Scientist: How does a small helical protein grip a surface where greasy side chains lie right beside acidic and basic ones? That is the problem posed by this site on the addiction module toxin RelE, from unclassified Candidatus Peregrinibacteria. Our sequence may be just one domain of the protein.

The target is: MYKIVITEHFKKQLKKLVKKDRFLKERVINTLNCFDKNQSIAIGRAIFKIRIQGLGKGKSGGYRLYIFLLEAEGILAPICIYSKNDIESISFDELADHFRLIKAELASLL

The starting minibinder, 73 residues long, is: QPPITNDQLLAFLRRVAKHPDRARKNLGKTDAEVAQMKRFLALFEAGEPGKLSERDRIVAELHYTNYMRYLAQ

The two are predicted to dock like this:
């Protein structure tokens, strides 16, 4: 069971999407609580890519959630989230920028 | 998950530079991403991989892992 740590950086991103999908926060929290490495795509640097179902049938491209797993510390921290309706995918450059920001925030919480 | 070594990254970056068409076709890399990886390669071939910023090292390793997943399919 991982301790879930939500950075302010991630909260800001999620807040924007919740305006359009009022129950997205609940789905994100449930996804993090049920995280299974074997059900997730590992993309390097202990980062995993997870699909989250969007609004209703036929309207939804869903969401991509990227998470950071600090296995030795037992910590799971979301990095960023985006709607597939808004963009096809984020670049590795953009992901690395988000990742560095949440790592800095996690380090300050020692 | 073991750390990705400089030798592993160098071998991968050399393959991208040798076969940029394959990186575009098989890995879905843009021209900008290929150019980026060629810039990373220049540092490795100069013997200066430590001059990659932390950000650029993360990006290089994400590309490498993407390639390794492609090979495993």
């Amino acid at each position: 069971m991982y301790k879930i740590v939500i950075t302010e950086h991630f909260k800001k991103q999620l807040k924007k999407l919740v305006k359009k999908d009022r129950f997205l926060k609940e789905r994100v929290i449930n996804t993090l609580n049920c995280f299974d490495k074997n059900q997730s795509i590992a993309i390097g640097r202990a980062i995993f890519k997870i699909r989250i179902q969007g609004l209703g049938k036929g309207k939804s491209g869903g969401y991509r959630l990227y998470i950071f797993l600090l296995e030795a510390e037992g910590i799971l921290a979301p990095i960023c989230i985006y709607s597939k309706n808004d963009i096809e995918s984020i670049s590795f450059d953009e992901l690395a920028d988000h990742f560095r920001l949440i790592k800095a925030e996690l380090a300050s919480l020692l | 998950q073991p750390p990705i070594t400089n030798d592993q990254l160098l071998a991968f970056l050399r393959r991208v530079a040798k076969h940029p068409d394959r990186a575009r076709k098989n890995l879905g890399k843009t021209d900008a991403e290929v150019a980026q990886m060629k810039r990373f390669l220049a540092l490795f071939e100069a013997g200066e991989p430590g001059k990659l910023s932390e950000r650029d090292r993360i990006v290089a390793e994400l590309h490498y892992t993407n390639y390794m997943r492609y090979l495993a399919q």

Colleague: The structures and binding outcomes here are all predictions, with no measured affinities behind them. The site combines a target helix, running through F92, D93, A96, D97, F99, R100 and K103, with a loop that includes I43, G44 and R45. The binder meets it mainly with helix 4. Each mutant is compared with the template, meaning the best design so far.

Scientist: What happens with E61→A, in the binder's helix 4?

Colleague: Predicted binding is sharply reduced. In the template, E61 forms a salt bridge with R45 on the target loop. Alanine has neither the charge nor the reach for that, and the mutant cannot be placed reliably on the target. The salt bridge probably helps hold the helix against the loop.

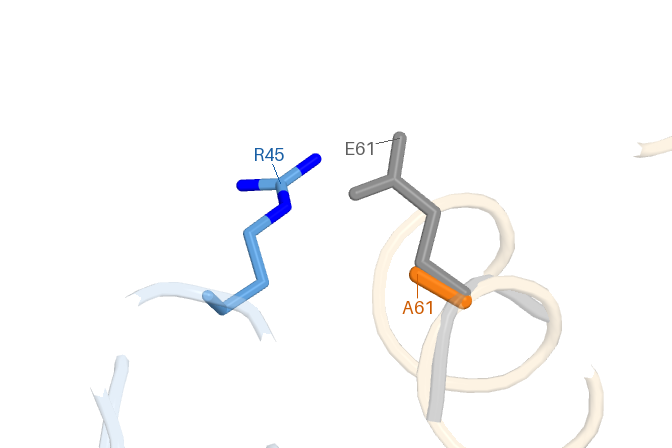
E61→A overlaid on the template's pose near target R45, with the old side chain gray, the new one orange and target residues blue. Throughout, dashed lines are the polar contacts of just the one model drawn; a bond that most other predictions lack is treated as absent in the text.

Scientist: And E54→R, near the start of the same helix?

Colleague: That is predicted to bind far worse. E54 lies against the target's R100 and pairs its negative charge with both R100 and K103. Arginine would bring a positive charge to an already positive patch, so repulsion is a likely reason that no trustworthy complex emerges.

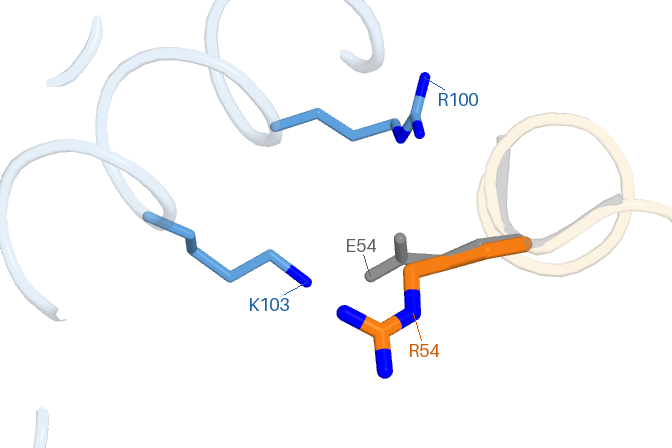
E54→R overlaid on the template's pose, with target R100 and K103.

Scientist: How does R69→L fare, toward the other end of helix 4?

Colleague: It is inferior by the score. R69 only grazes the target's I41 and A42, and leucine keeps just a faint touch on A42. Elsewhere, the binder's L62 picks up target L95, while its I58 loses target R100. A long polar side chain may suit this exposed edge better than a hydrophobic one with little to bury against, though such light contacts make that uncertain.

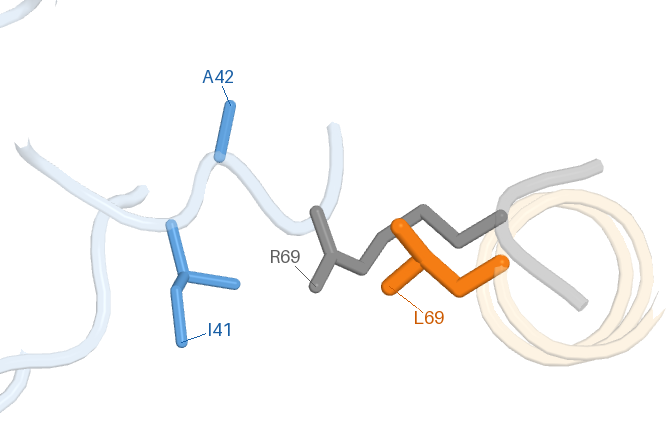
R69→L beside target I41 and A42.

Scientist: What about L62→A, in the middle of that helix?

Colleague: The modelled interface deteriorates badly. L62 nestles against I43 from the target loop and F92 from the target helix, joining the two parts of the site. The mutant has no dependable binding pose, plausibly because a lone methyl group leaves that hydrophobic space unfilled.

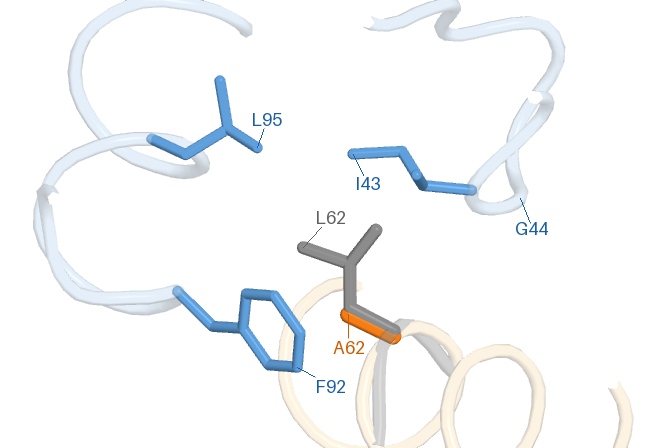
L62→A overlaid on the template's pose, with target I43, G44, F92 and L95.

Scientist: Back at binder position 61, what does E61→R do?

Colleague: Predicted binding falls steeply, and the mutant's position on the target is unresolved. The glutamate that pairs with target R45 becomes a like charge. Repulsion may contribute, but neutral alanine also fares very poorly, so losing the acid could be explanation enough.

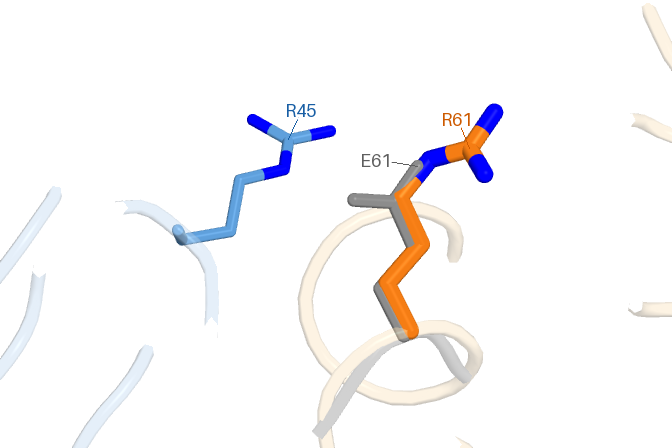
E61→R overlaid on the template's pose, with target R45.

Scientist: Take R55→F, also in helix 4.

Colleague: This mutant is far inferior by the score, with no credible docked arrangement. R55 makes salt bridges to the target's D93 and D97, hydrogen bonds to the backbone of D93, and rests against both aspartates and R100. Phenylalanine offers bulk but no charge or side-chain hydrogen-bond donor, which would leave those acids without their partner.

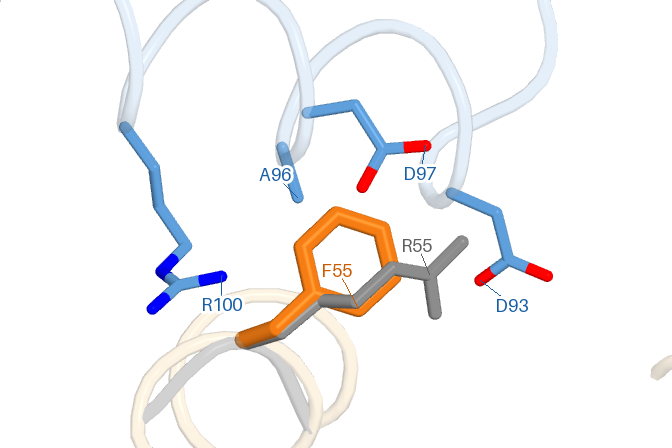
R55→F overlaid on the template's pose, with target D93, A96, D97 and R100.

Scientist: One turn along the helix, how does V59→M come out?

Colleague: It is predicted to bind much worse. V59 sits against the target's F92 and D93, whereas the methionine mutant finds no convincing pose. Both side chains are hydrophobic, so I suspect shape: a longer one may not fit where the two helices come close.

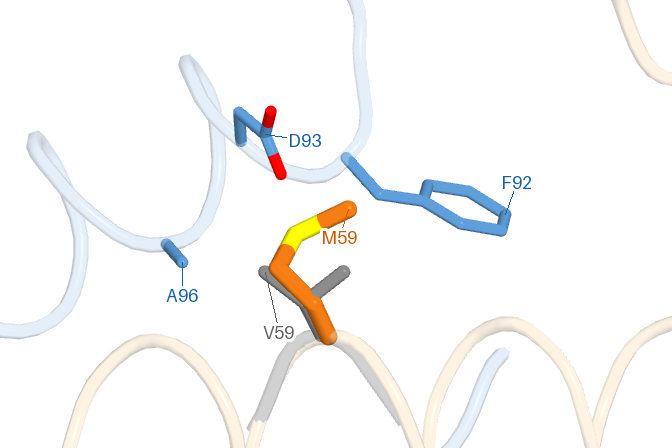
V59→M overlaid on the template's pose, with target F92, D93 and A96.

Scientist: And T65→V, further down helix 4?

Colleague: The modelled interface deteriorates greatly, although the mutant still docks. T65 lies against the target's I43 and G44, and valine keeps only I43. As with R69→L, binder L62 gains target L95 and binder I58 loses target R100. Valine is nearly threonine's shape, with a methyl replacing the hydroxyl, so that polar group may suit the exposed loop backbone. No hydrogen bond is evident, however, and the contacts don't fully explain so large an effect.

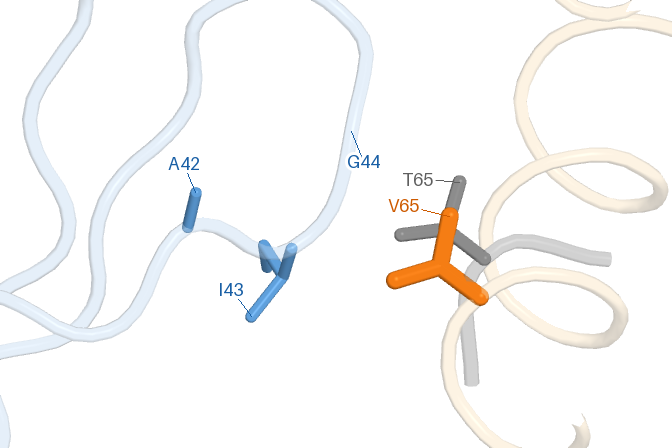
T65→V beside target A42, I43 and G44.

Scientist: What does R15→E do, over in the binder's helix 1?

Colleague: Predicted binding is improved. Neither the arginine nor the glutamate has a lasting contact with the target, so the contacts offer no explanation. An effect on the binder's own fold or charge distribution is possible, but that is conjecture. R15→E is carried forward as the template's first mutation.

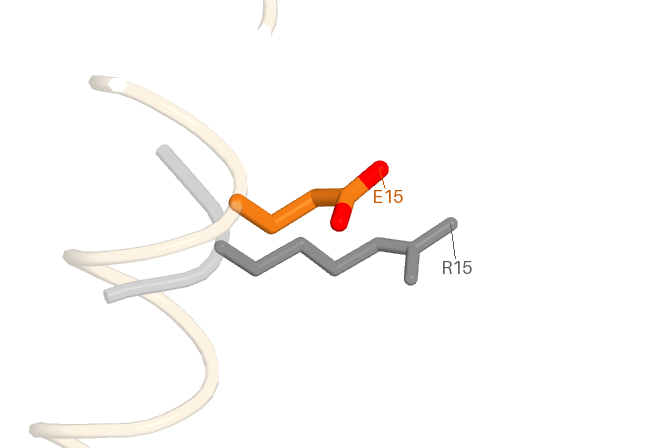
R15→E, with no target residue close enough to be drawn.

Scientist: On that template, what about L62→K in helix 4?

Colleague: Predicted binding is heavily reduced, and no reliable complex forms in the model. Lysine would put a charge where leucine meets the target's I43 and F92, and stripping water from a charge is costly. Taken with the alanine mutant, this suggests the position needs both bulk and hydrophobic character.

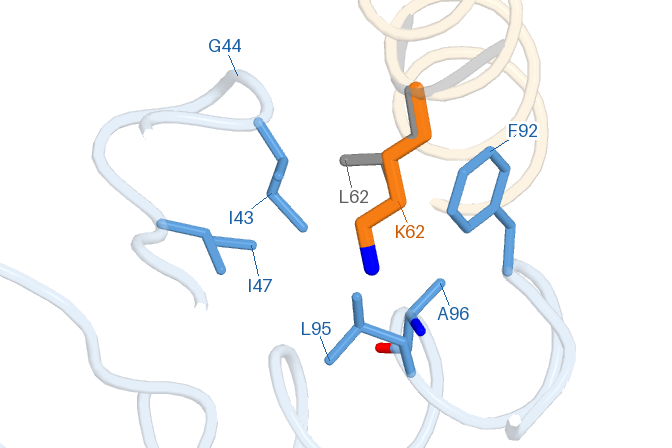
L62→K overlaid on the template's pose, with target I43, G44, I47, F92, L95 and A96.

Scientist: How does V59→R fare, in the same helix?

Colleague: By the score it is much inferior. Valine's fit against target F92 and D93 gives way to an undetermined pose. Arginine could in principle pair with D93, but like methionine it is much longer than valine. Lack of room would account for both mutants.

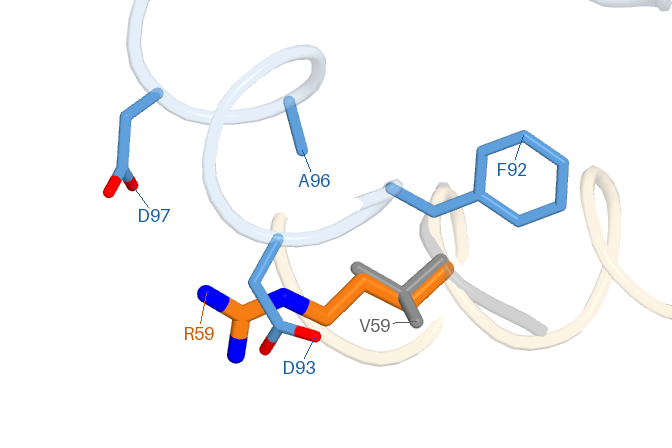
V59→R overlaid on the template's pose, with target F92, D93, A96 and D97.

Scientist: And K18→D, in the binder's helix 1?

Colleague: Predicted binding is essentially unchanged. Neither side chain engages the target consistently, and the template keeps K18. This charge reversal resembles R15→E, so making helix 1 more negative doesn't appear to be a general recipe.

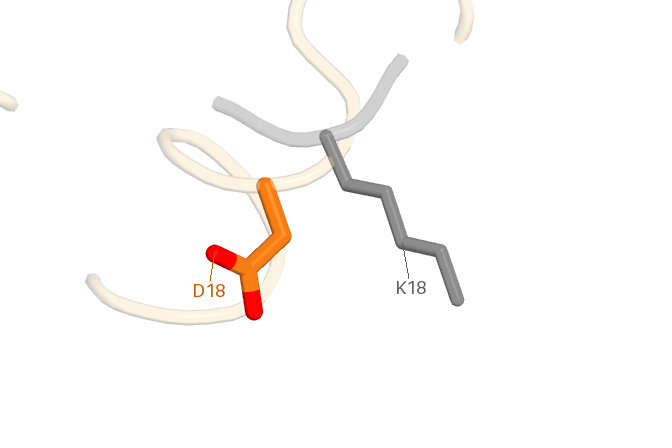
K18→D, with no target residue close enough to be drawn.

Scientist: Returning to helix 4, what happens with I58→V?

Colleague: The modelled interface improves. I58 contacts the target's A96, F99 and R100. Valine, one carbon smaller, keeps A96 and F99 but exchanges R100 for R45. Its neighbors adjust too: binder E54 switches a salt bridge from target R100 to R45, and binder R55 leans on A96 instead of R100. The smaller side chain may let the helix settle toward the loop while preserving its hydrophobic contact. I58→V joins R15→E in the template.

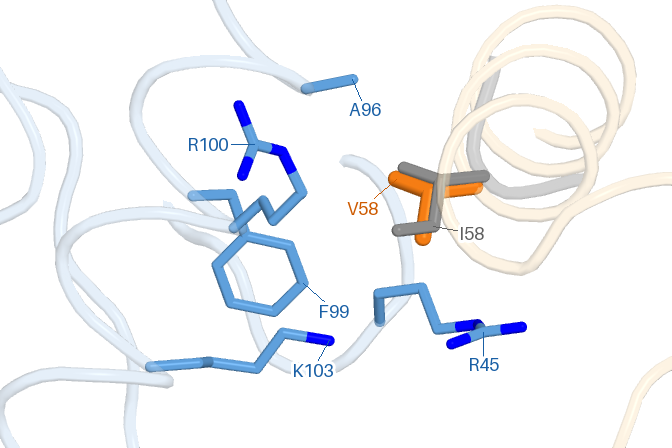
I58→V among target R45, A96, F99, R100 and K103.

Scientist: What about H63→G, in that same helix?

Colleague: It is predicted to bind far worse, with no well-defined placement on the target. The H63 ring rests against target F92, and glycine removes that contact entirely. Glycine also tends to destabilize helices, and this mutant can't separate the lost packing from a looser backbone.

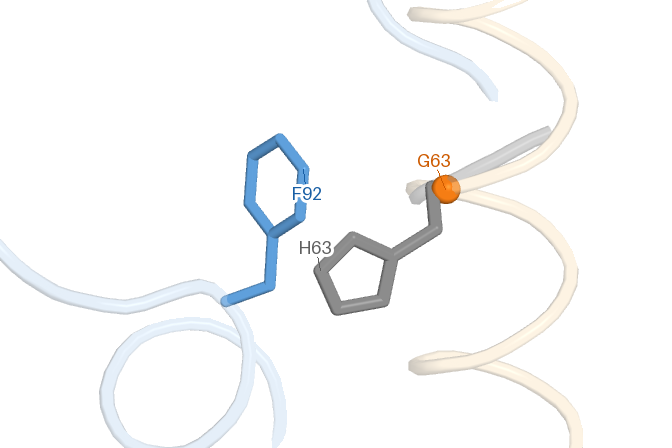
H63→G overlaid on the template's pose, with target F92.

Scientist: How does E61→A behave on the present template?

Colleague: Once again, predicted binding is greatly reduced. Here E61 lies against target R45 as well as forming the salt bridge, and with alanine the pose becomes uncertain. The newer pairing between binder E54 and R45 apparently cannot stand in for it.

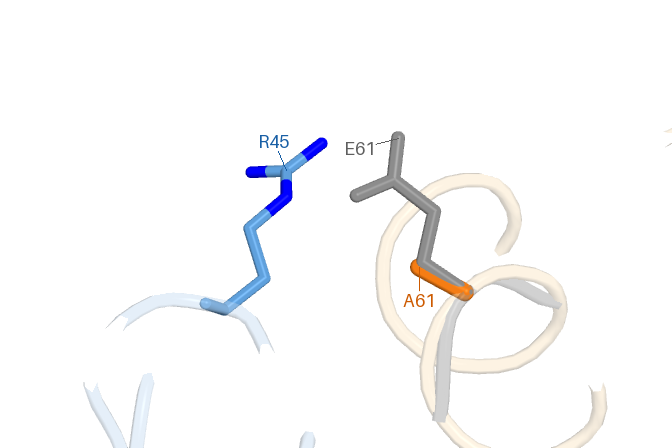
E61→A overlaid on the updated template's pose, with target R45.

Scientist: And E61→L at the same binder position?

Colleague: The modelled interface deteriorates severely, leaving no reliable pose. Leucine is closer to glutamate in size and might cover some of target R45, but it cannot form the salt bridge. Alanine, arginine and leucine all lack the negative charge, which points to that as the feature this position needs.

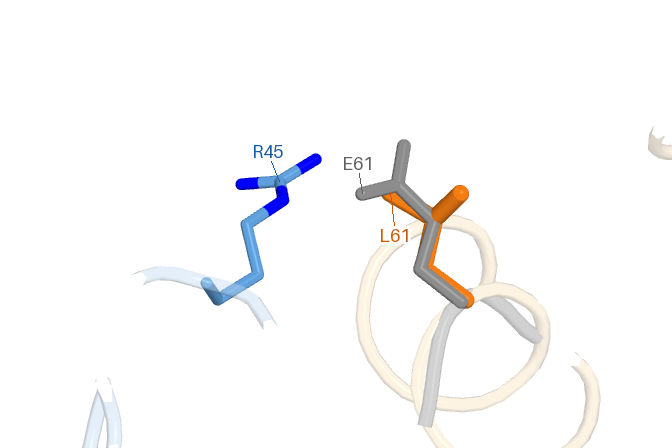
E61→L overlaid on the template's pose, with target R45.

Scientist: What does A32→K do, in the binder's helix 3?

Colleague: The mutant is superior by the score. Neither alanine nor lysine stays in touch with the target, so any benefit is presumably indirect, and the contacts don't reveal its source. A32→K is carried into the template.

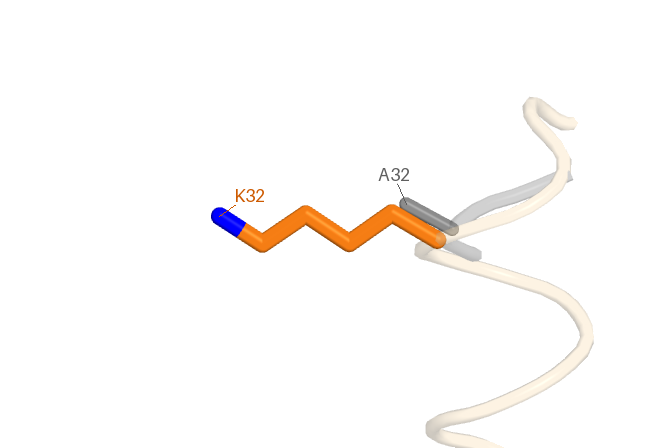
A32→K, with no target residue close enough to be drawn.

Scientist: Which design is best overall?

Colleague: The one combining R15→E, A32→K and I58→V. It is predicted to bind far better than the starting design, and its interface is modelled with confidence.

Its sequence is: QPPITNDQLLAFLREVAKHPDRARKNLGKTDKEVAQMKRFLALFEAGEPGKLSERDRVVAELHYTNYMRYLAQ

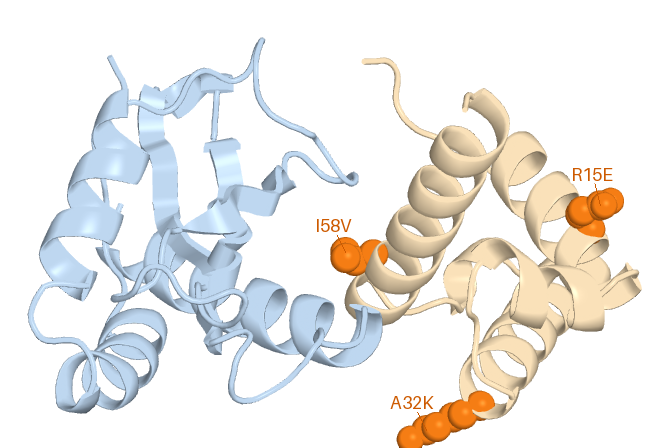
The whole final complex, with the target pale blue, the binder pale orange and the side chains that differ from the start as orange spheres.

Scientist: So what does this target want from a binder?

Colleague: The predictions favor a helix with a closely fitted hydrophobic center and matching charges around it. In the center, binder L62 supplies a bulky nonpolar side chain against target I43, F92 and L95. Compact valines suit position 58, against target R45, A96 and F99, and position 59, against D93. Binder H63 lays its ring on F92, which N66 also touches.

Around that center, the predictions favor acids at binder 61, for target R45, and at 54, for R45 and K103, along with arginine at 55 for D93 and D97. Binder Q36 also hydrogen bonds to D93, though its contribution is untested. Along the target loop, polar side chains do better than the hydrophobic replacements tried: binder T65 against I43 and G44, and R69, which in the final model hydrogen bonds to the backbone of A42.

The predictions argue against removing or reversing the paired charges, shrinking or charging position 62, lengthening 59, or putting glycine at 63. They favor trimming 58 from isoleucine to valine, and they favor E15 and K32 away from the interface, for reasons the contacts leave open.